# Mutating a nanobody against replication factor A protein 3

The starting design is a 126-residue nanobody that sits against several β-strands of replication factor A protein 3 from Zoopagomycota, using CDR2, CDR3 and part of its framework. All structures here are modelled, and the effects on binding are predictions from scoring those models, not measurements.

Target (possibly one domain of the protein): MEKPTPRVNSGMLPQYTNTSVRLVGKVLQVQGTKAILEASDHGKVNIDLMPENNFGTQYVEVIGLVQDGRSIQEYSSCNLGDNFDLGNYNKLVELSQKYQGLFQ

Starting nanobody: QVQLVESGGGLVQAGGSLRLSCAASGNVSNIVSMGWYRQTPGSQRELVATIFFNTNPIAGNTNYVDSVKGRFTISGDNAKNTVYLQMSSLKPEDTAVYYCNLDYDDEGSTIFDEYWGQGTQVTVSS

Predicted structure:
């Protein structure tokens, strides 16, 4: 990958369709290979999970491909624990969008 | 396919209460969650509350946005495929169109199928 994967929240997904993104969220539901996260802007994000996915904490980071402007096909993920500050993360997301040339 | 019918919106004075209802009909065999979002003009729909009907060892059975915790309660009647939002201590900033939302597990899909109601207006006057 020639540049950093952009950090996004749910409202930004439509502009990243068919692009790889990084999204942190609170796990709301996992069933089979399907999940729902609450993104840092409190929107719903659907995740198409890898078969070997191992979500194990309330907060996770997902890297994956945005599909149809509203879902992410997971490439990888990591557990962030149960005490993640999603509000501060959303400030980072908004700053990264505002200063996009600095985060490339 | 699933249809959602919302009711219970209206005009109420600040400090008052309302109860929203949303009934699901049609193919309701695999509903995994129901909930409420709200929207003001010029903004994205915001999560208000969700209730999950499946066991989730990571997340609890309900989720609320912080601004409504202690004031709003979501509950469900699984036998009727109906969700309720009890809204208390209403504030003018709760004024919005409230939408019922439903996630459905269609085994032919890679993500949950999403259904929305038409919305019901809640107006809180000061």
């Amino acid at each position: 990958m020639e540049k950093p994967t952009p950090r996004v929240n749910s409202g930004m997904l439509p502009q990243y369709t068919n692009t790889s993104v990084r999204l942190v969220g609170k796990v709301l539901q996992v069933q089979g290979t399907k999940a729902i996260l609450e993104a840092s802007d409190h929107g719903k994000v659907n995740i198409d999970l890898m078969p070997e996915n191992n979500f194990g904490t309330q907060y996770v980071e997902v890297i994956g491909l945005v599909q149809d402007g509203r879902s992410i096909q997971e490439y990888s993920s990591c557990n962030l624990g149960d005490n993640f500050d999603l509000g501060n993360y959303n400030k980072l997301v908004e700053l990264s969008q505002k200063y996009q040339g600095l985060f490339q | 396919q699933v249809q959602l019918v919302e009711s219970g919106g209206g005009l109420v004075q600040a400090g008052g209460s309302l109860r929203l209802s949303c009934a699901a009909s049609g193919n309701v065999s695999n509903i995994v969650s129901m909930g409420w979002y709200r929207q003001t003009p010029g903004s994205q729909r915001e999560l208000v509350a969700t209730i999950f009907f499946n066991t989730n060892p990571i997340a609890g059975n309900t989720n609320y946005v912080d601004s409504v915790k202690g004031r709003f309660t979501i509950s469900g009647d699984n036998a009727k495929n109906t969700v309720y939002l009890q809204m208390s201590s209403l504030k003018p900033e709760d004024t919005a169109v409230y939408y019922c939302n439903l996630d459905y597990d269609d085994e032919g899909s890679t993500i949950f199928d999403e259904y929305w109601g038409q919305g019901t207006q809640v107006t809180v006057s000061s």

Numbering is sequential along each chain, with no antibody scheme. In CDR2, F52 and I58 pack around the target's V27–Q29. In CDR3, F112 lies across the target's Q29, Q31 and K34–I36, while D103, D105 and E114 form salt bridges with the target's K34 or K44.

Every mutation is in the nanobody. Each mutant is built on and compared with the baseline, meaning the best design so far.

## 1. I111→Q + F112→R

This mutant scores far below the baseline. In CDR3, I111 packs against the target's N46, D48 and S71, and F112 covers the strand surface nearby. Both become polar, and arginine brings positive charge near the target's K34. Lost packing is a plausible cause, though the mutant has no reliable pose to inspect.

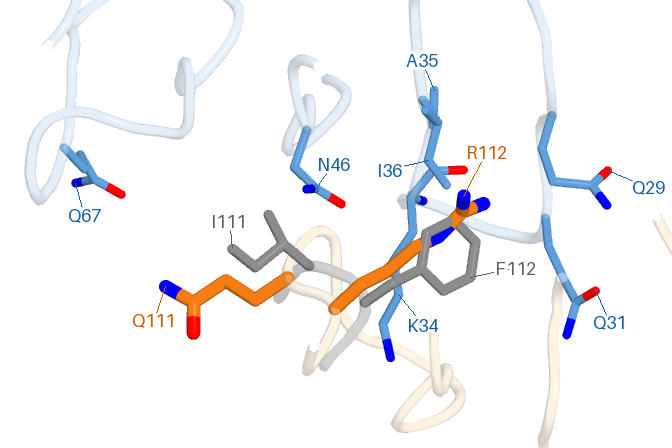
I111→Q + F112→R on the baseline pose near target Q31, K34, I36 and N46, with old side chains gray, new ones orange and target residues blue. The close-ups each come from a single predicted structure, whose polar contacts are dashed; a bond that most other predictions lack is treated as absent in the text.

## 2. I58→N + F112→H

The prediction is a large loss. I58 in CDR2 rests on the target's V27 and F55–Q58, a partly hydrophobic patch that asparagine would suit less well. Histidine keeps a ring at 112, but a smaller, more polar one. The model finds no convincing placement, and either mutation could be responsible.

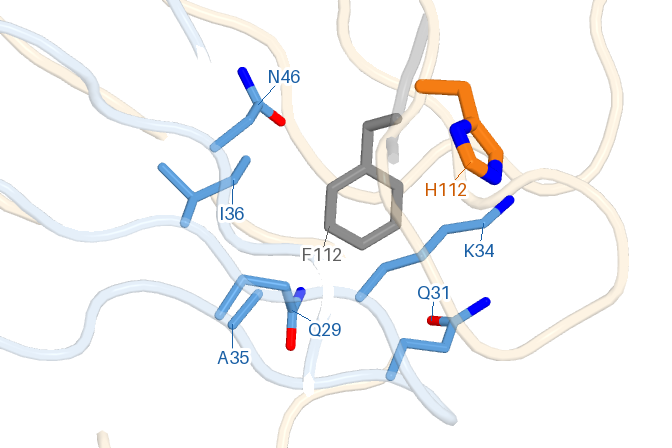
F112→H overlaid on the baseline pose, with target Q29, Q31, K34 and I36.

## 3. V32→R + N101→A

This pair is predicted to bind much worse. V32 in CDR1 only grazes the target's Q29 and Q31, while N101 in CDR3 hydrogen-bonds to the target's K44. Alanine cannot make that side-chain bond, and arginine may crowd the interface edge, but the docking is too uncertain to confirm this.

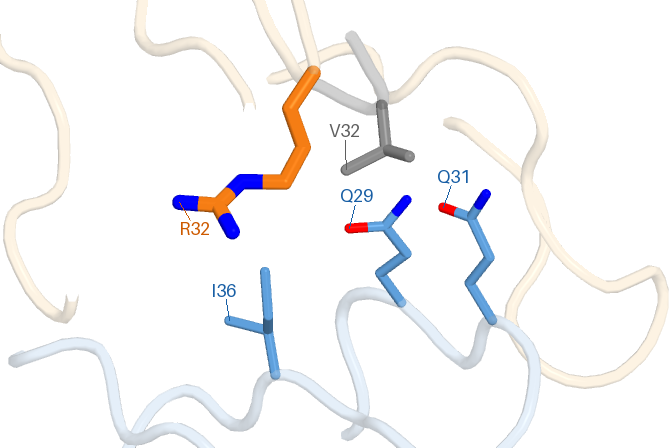
V32→R beside target Q29, Q31 and I36.

## 4. D103→K + I111→A

A large predicted loss follows. D103 packs on the target's I36 and pairs with its K44, so lysine would turn attraction into repulsion. Alanine also removes most of the side chain at 111. With no dependable pose, both explanations remain inferences.

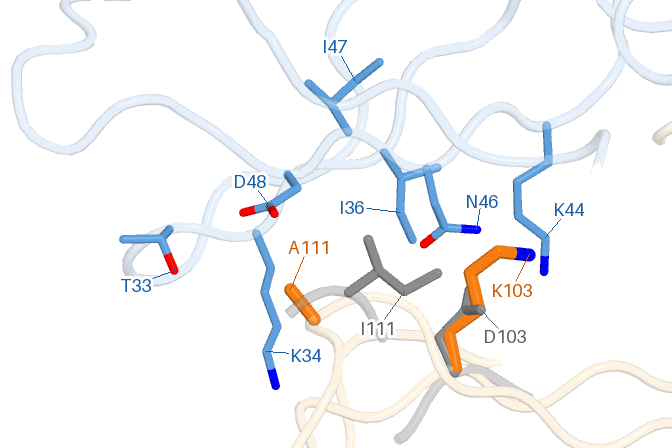
D103→K + I111→A placed on the baseline pose, near target I36, K44, N46 and D48.

## 5. F112→Q + E114→Y

The mutant lands well below the baseline in score, with no settled binding mode. Glutamine gives up the broad aromatic face at 112, and tyrosine cannot keep E114's salt bridge to the target's K44. CDR3 probably loses packing and charge pairing together.

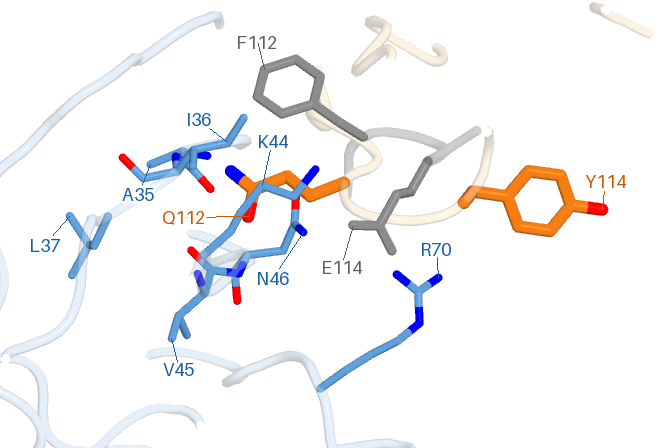
F112→Q + E114→Y on the baseline pose, with target I36, K44, N46 and R70.

## 6. F52→Q + N56→A

Predicted binding drops sharply, and the pose becomes uncertain. F52 packs on the target's L28 and Q29, while N56 hydrogen-bonds to that L28's backbone and to Q29. Making 52 polar while removing the amide at 56 may loosen CDR2's hold on this strand.

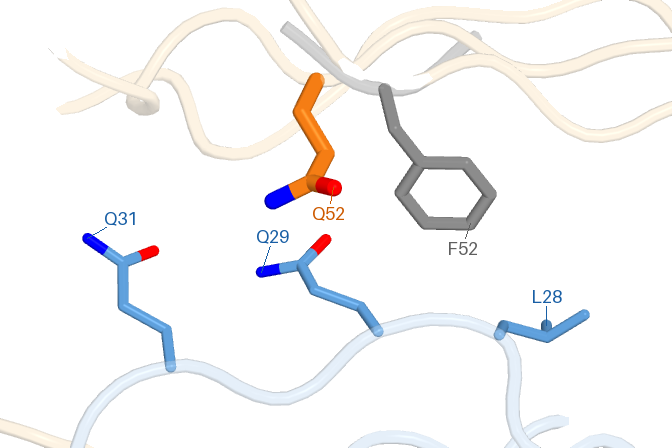
F52→Q next to target L28, Q29 and Q31.

## 7. V32→Q + F112→H

This one scores below the baseline, though less severely than mutant 2, which shares H112. Again no trustworthy pose emerges. Since V32 hardly meets the target, losing F112's packing is the likelier cause, but histidine is never tested alone.

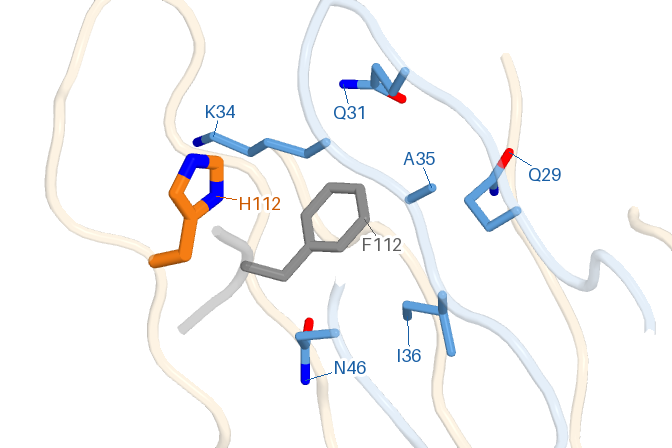
F112→H superimposed on the baseline pose, among target Q29, Q31, A35 and I36.

## 8. D103→S + D105→V

The result is a large predicted loss. D103 pairs with the target's K44, and D105 both pairs with its K34 and hydrogen-bonds to its Q31. Neutral side chains cannot form either salt bridge, which may be why the model cannot place the nanobody with confidence.

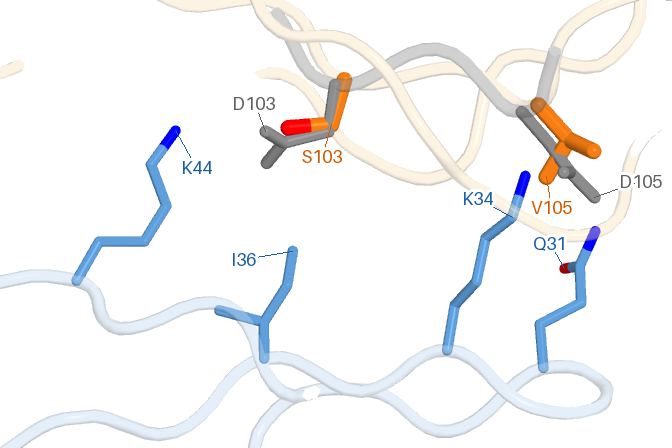
D103→S + D105→V on the baseline pose, facing target Q31, K34, I36 and K44.

## 9. F52→Y + D105→H

This mutant is predicted to bind far worse and has no clear pose. Tyrosine adds a hydroxyl to the ring lying against the target's L28 and Q29, where space may be limited. Histidine removes the negative charge facing the target's K34.

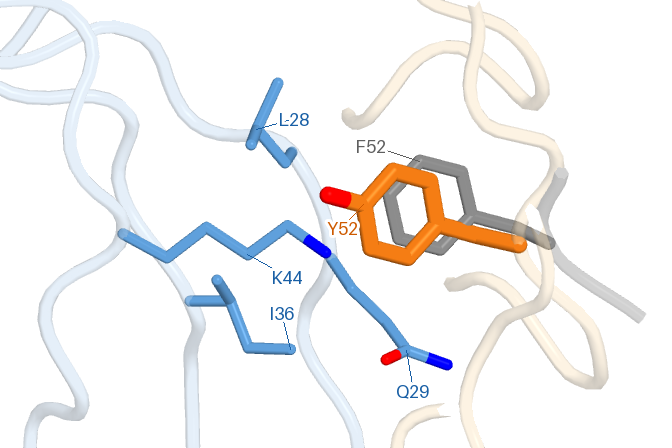
F52→Y with target L28, Q29, I36 and K44.

## 10. N54→F + I111→A

The score falls far below the baseline. Phenylalanine cannot reproduce N54's hydrogen bond from CDR2 to the target's Q31, and alanine offers little surface to the target's N46, D48 and S71. The modelled complex is too unreliable to show which matters more.

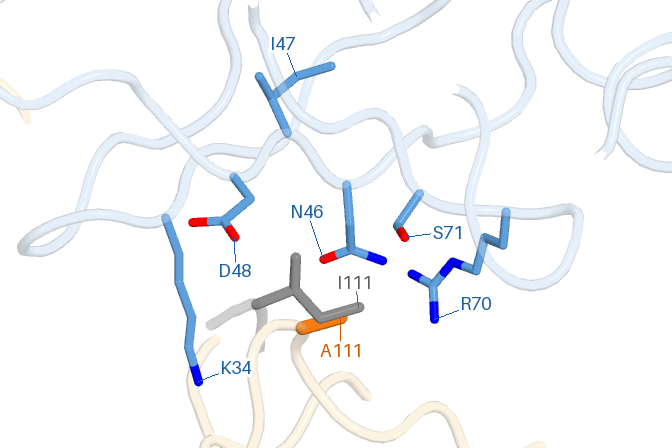
I111→A near target N46, I47, D48 and S71.

## 11. T55→Y + I58→T + D103→N

These three give a large predicted loss and no credible docking. T55 in CDR2 has no stable target contact, so the other two are easier to suspect. Threonine offers less hydrophobic surface to the target's V27 and F55, and asparagine keeps aspartate's shape without the charge that pairs with the target's K44.

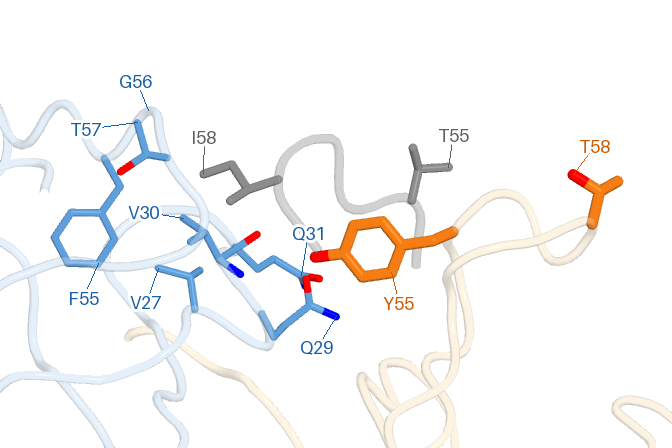
T55→Y + I58→T laid on the baseline pose, with target V27, Q29, V30 and F55.

## 12. T110→Y + F112→V

Binding is predicted to be much worse, with the placement unresolved. T110 in CDR3 packs on the target's D48, where tyrosine adds considerable bulk. Valine keeps 112 hydrophobic but probably cannot span the surface that phenylalanine covers.

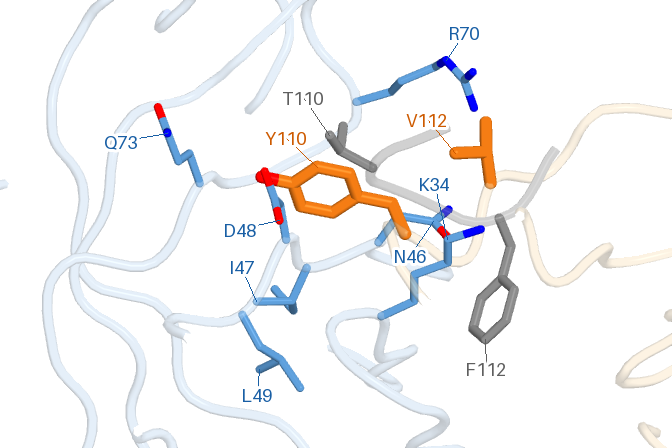
T110→Y + F112→V on the baseline pose, near target K34, N46, D48 and R70.

## 13. D106→N + E107→S + I111→V

This mutant scores above the baseline, and all three CDR3 mutations carry forward. N106 keeps the hydrogen bond to the target's K34, which uses the nanobody's backbone and needs no acidic side chain. S107 only brushes that lysine, as E107 did, and V111 still packs on the target's N46, D48 and S71. The unchanged contacts do not explain the gain, but they suggest that the acids at 106 and 107 are dispensable.

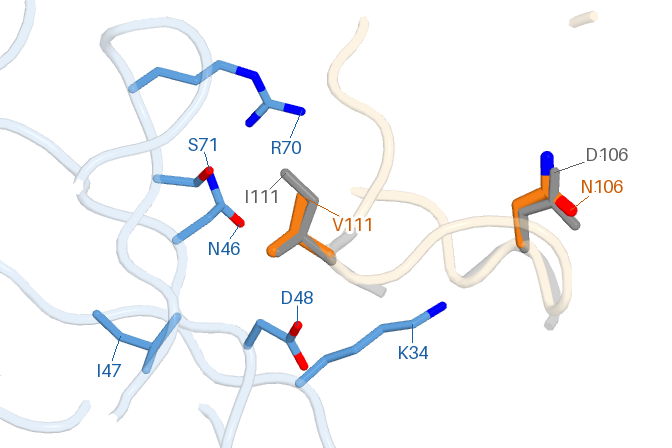
D106→N + I111→V with target K34, N46, D48 and S71.

## 14. V28→I + F52→L

A large predicted gain makes this the new baseline. Position 28 in CDR1 has no lasting target contact before or after. L52 keeps the packing on the target's Q29 but leaves its L28.

Elsewhere, framework Q44 gains a hydrogen bond to the target's G11 backbone, and E114 gains one to the target's N46. The bonds from N56 to target Q29 and from N63 to target E38 disappear, as does D103's packing on target K44. The smaller leucine may let the nanobody settle differently, although an indirect effect of I28 cannot be excluded.

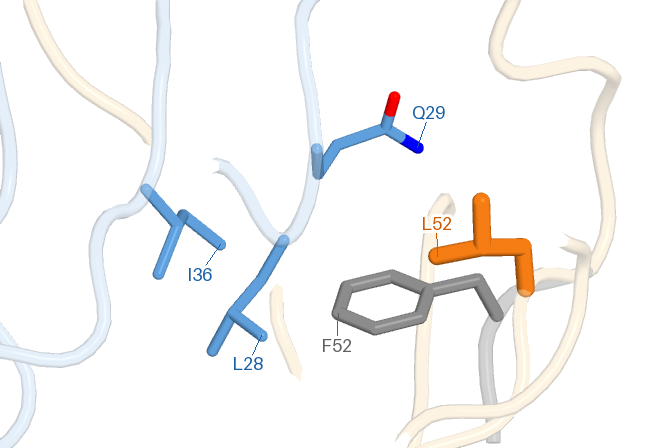
F52→L beside target L28, Q29 and I36.

## 15. L52→Y + N54→H

The pair scores far below the baseline. Y52 reaches the target's L28 again, and V32 now packs on the target's Q29. However, H54 only skims the target's Q29 and Q31, where N54 made hydrogen bonds, and Q44 loses its bond to the target's G11. The extra packing seems not to compensate.

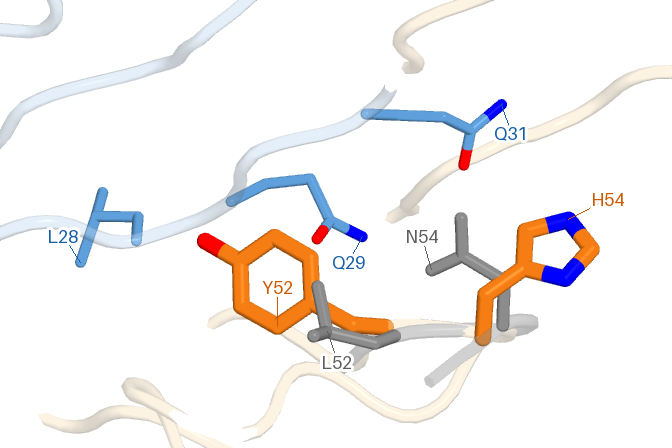
L52→Y + N54→H against target L28, Q29 and Q31.

## 16. I58→D + D103→W

Here the pose shifts, with a large predicted loss. D58 no longer holds the target's V27, F55 and T57, consistent with a charge suiting that patch poorly. W103 packs on the target's I36 and K44–N46 but gives up the salt bridge.

New contacts appear, including L47 on target H42 and T110 bonding to target D48. Meanwhile, framework Y37 leaves target K44, and Q44 loses its bonds to target G11 and D41.

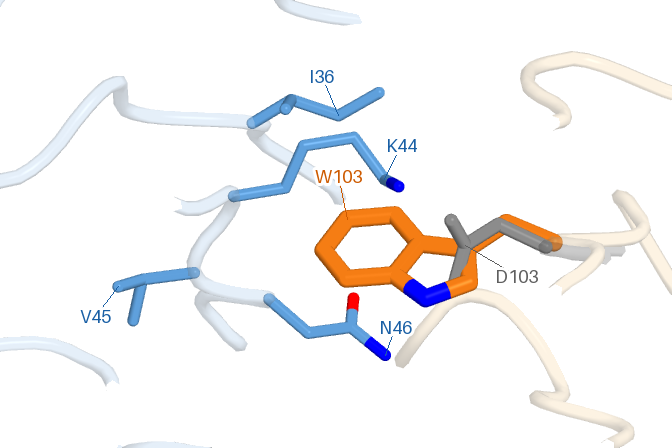
D103→W with the baseline nanobody laid onto the mutant's pose, near target I36, K44, V45 and N46.

## 17. L52→F + V111→A

This mutant is predicted to bind considerably worse. F52 regains the target's L28, while A111 keeps the target's N46 but loses its D48. N63 bonds to target E38 again, and F112's backbone bonds to target N46. Framework Q44 and E46, however, lose their contacts with target G11, D41 and H42. This partly reverses mutant 14, hinting that a ring at 52 seats the framework less well, though A111 may contribute.

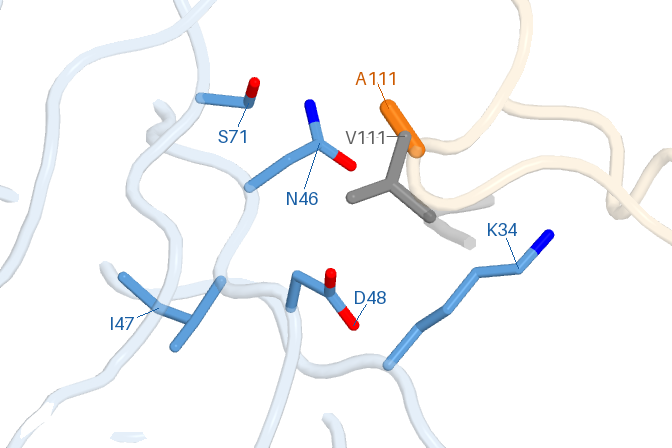
V111→A near target N46, I47 and D48.

## 18. D105→L + V111→W

The prediction is another large loss, with no well-defined pose. Leucine cannot make D105's hydrogen bond to the target's Q31 or its salt bridge to K34. Tryptophan may also be too big for valine's spot against the target's N46 and D48.

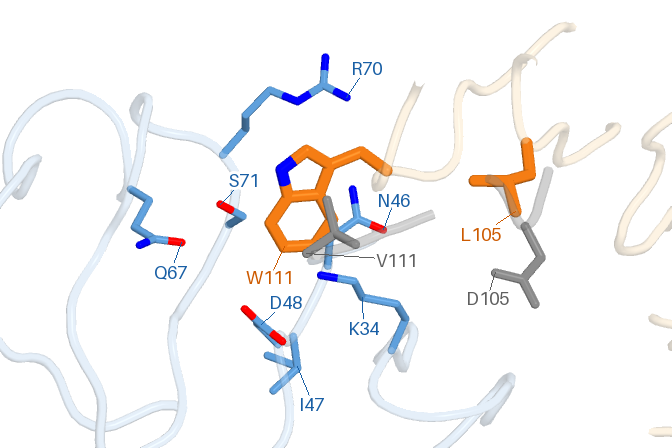
D105→L + V111→W with target K34, N46, D48 and R70.

## 19. N54→E + N56→S

This mutant scores above the baseline, and both mutations stay. N54's hydrogen bonds to the target's Q29 and Q31 give way to one from E54's backbone to Q29. S56 loses the bond to the target's L28 backbone and only lightly meets its Q29–Q31. In exchange, I58 picks up the target's V30 and A59 its V27. CDR2 may be trading polar bonds for better hydrophobic packing, but neither mutation can be credited alone.

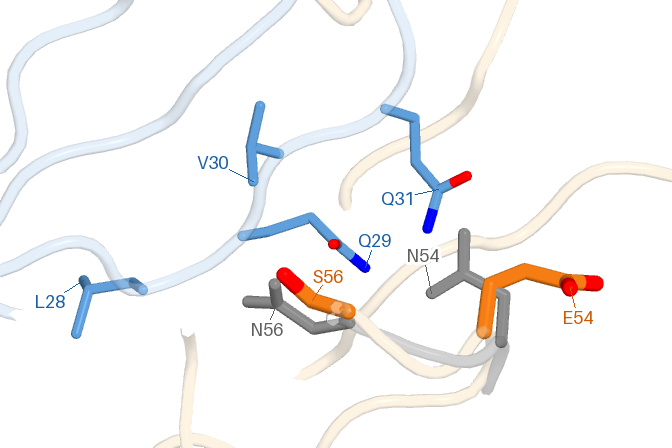
N54→E + N56→S alongside target L28, Q29, V30 and Q31.

## The best design and what the target wants

Mutant 19 is the best overall, with a confidently modelled interface and a large predicted gain over the start. It carries V28→I + F52→L + N54→E + N56→S + D106→N + E107→S + I111→V.

Final nanobody: QVQLVESGGGLVQAGGSLRLSCAASGNISNIVSMGWYRQTPGSQRELVATILFETSPIAGNTNYVDSVKGRFTISGDNAKNTVYLQMSSLKPEDTAVYYCNLDYDNSGSTVFDEYWGQGTQVTVSS

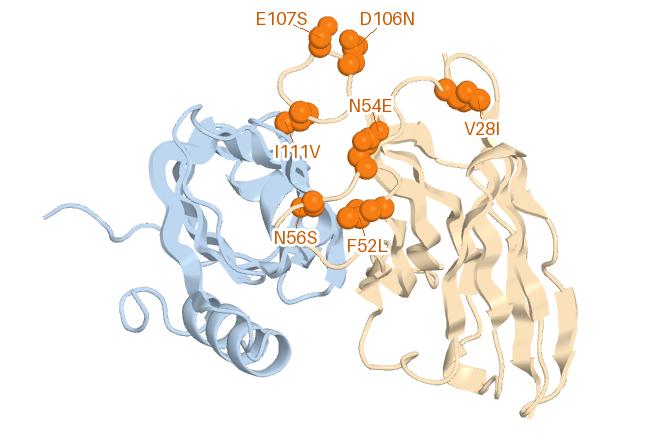
The final complex, with the target pale blue, the nanobody pale orange and side chains that differ from the start as orange spheres.

Mutations always come in groups here, so preferences at single positions are inferences. The predictions favor keeping F112 across the target's Q29, Q31 and K34–I36, and I58 on the patch around its V27, V30 and F55. They also favor acids at 103, 105 and 114 facing the target's K34, K44 and R70. Every mutant that replaces one of these five residues scores lower.

Medium-sized aliphatic side chains appear to suit 52 and 111: leucine against the target's Q29, and valine or isoleucine against its N46 and D48. Positions 106 and 107 accept neutral polar residues, and E54 with S56 suits CDR2. Framework Q44, E46 and L47 add contacts around the target's S10, G11, D41 and H42.

The predictions argue against removing the lysine-facing acids, making 58 polar, shrinking or polarizing 112, putting rings at 52 or 54, and placing alanine, glutamine or tryptophan at 111.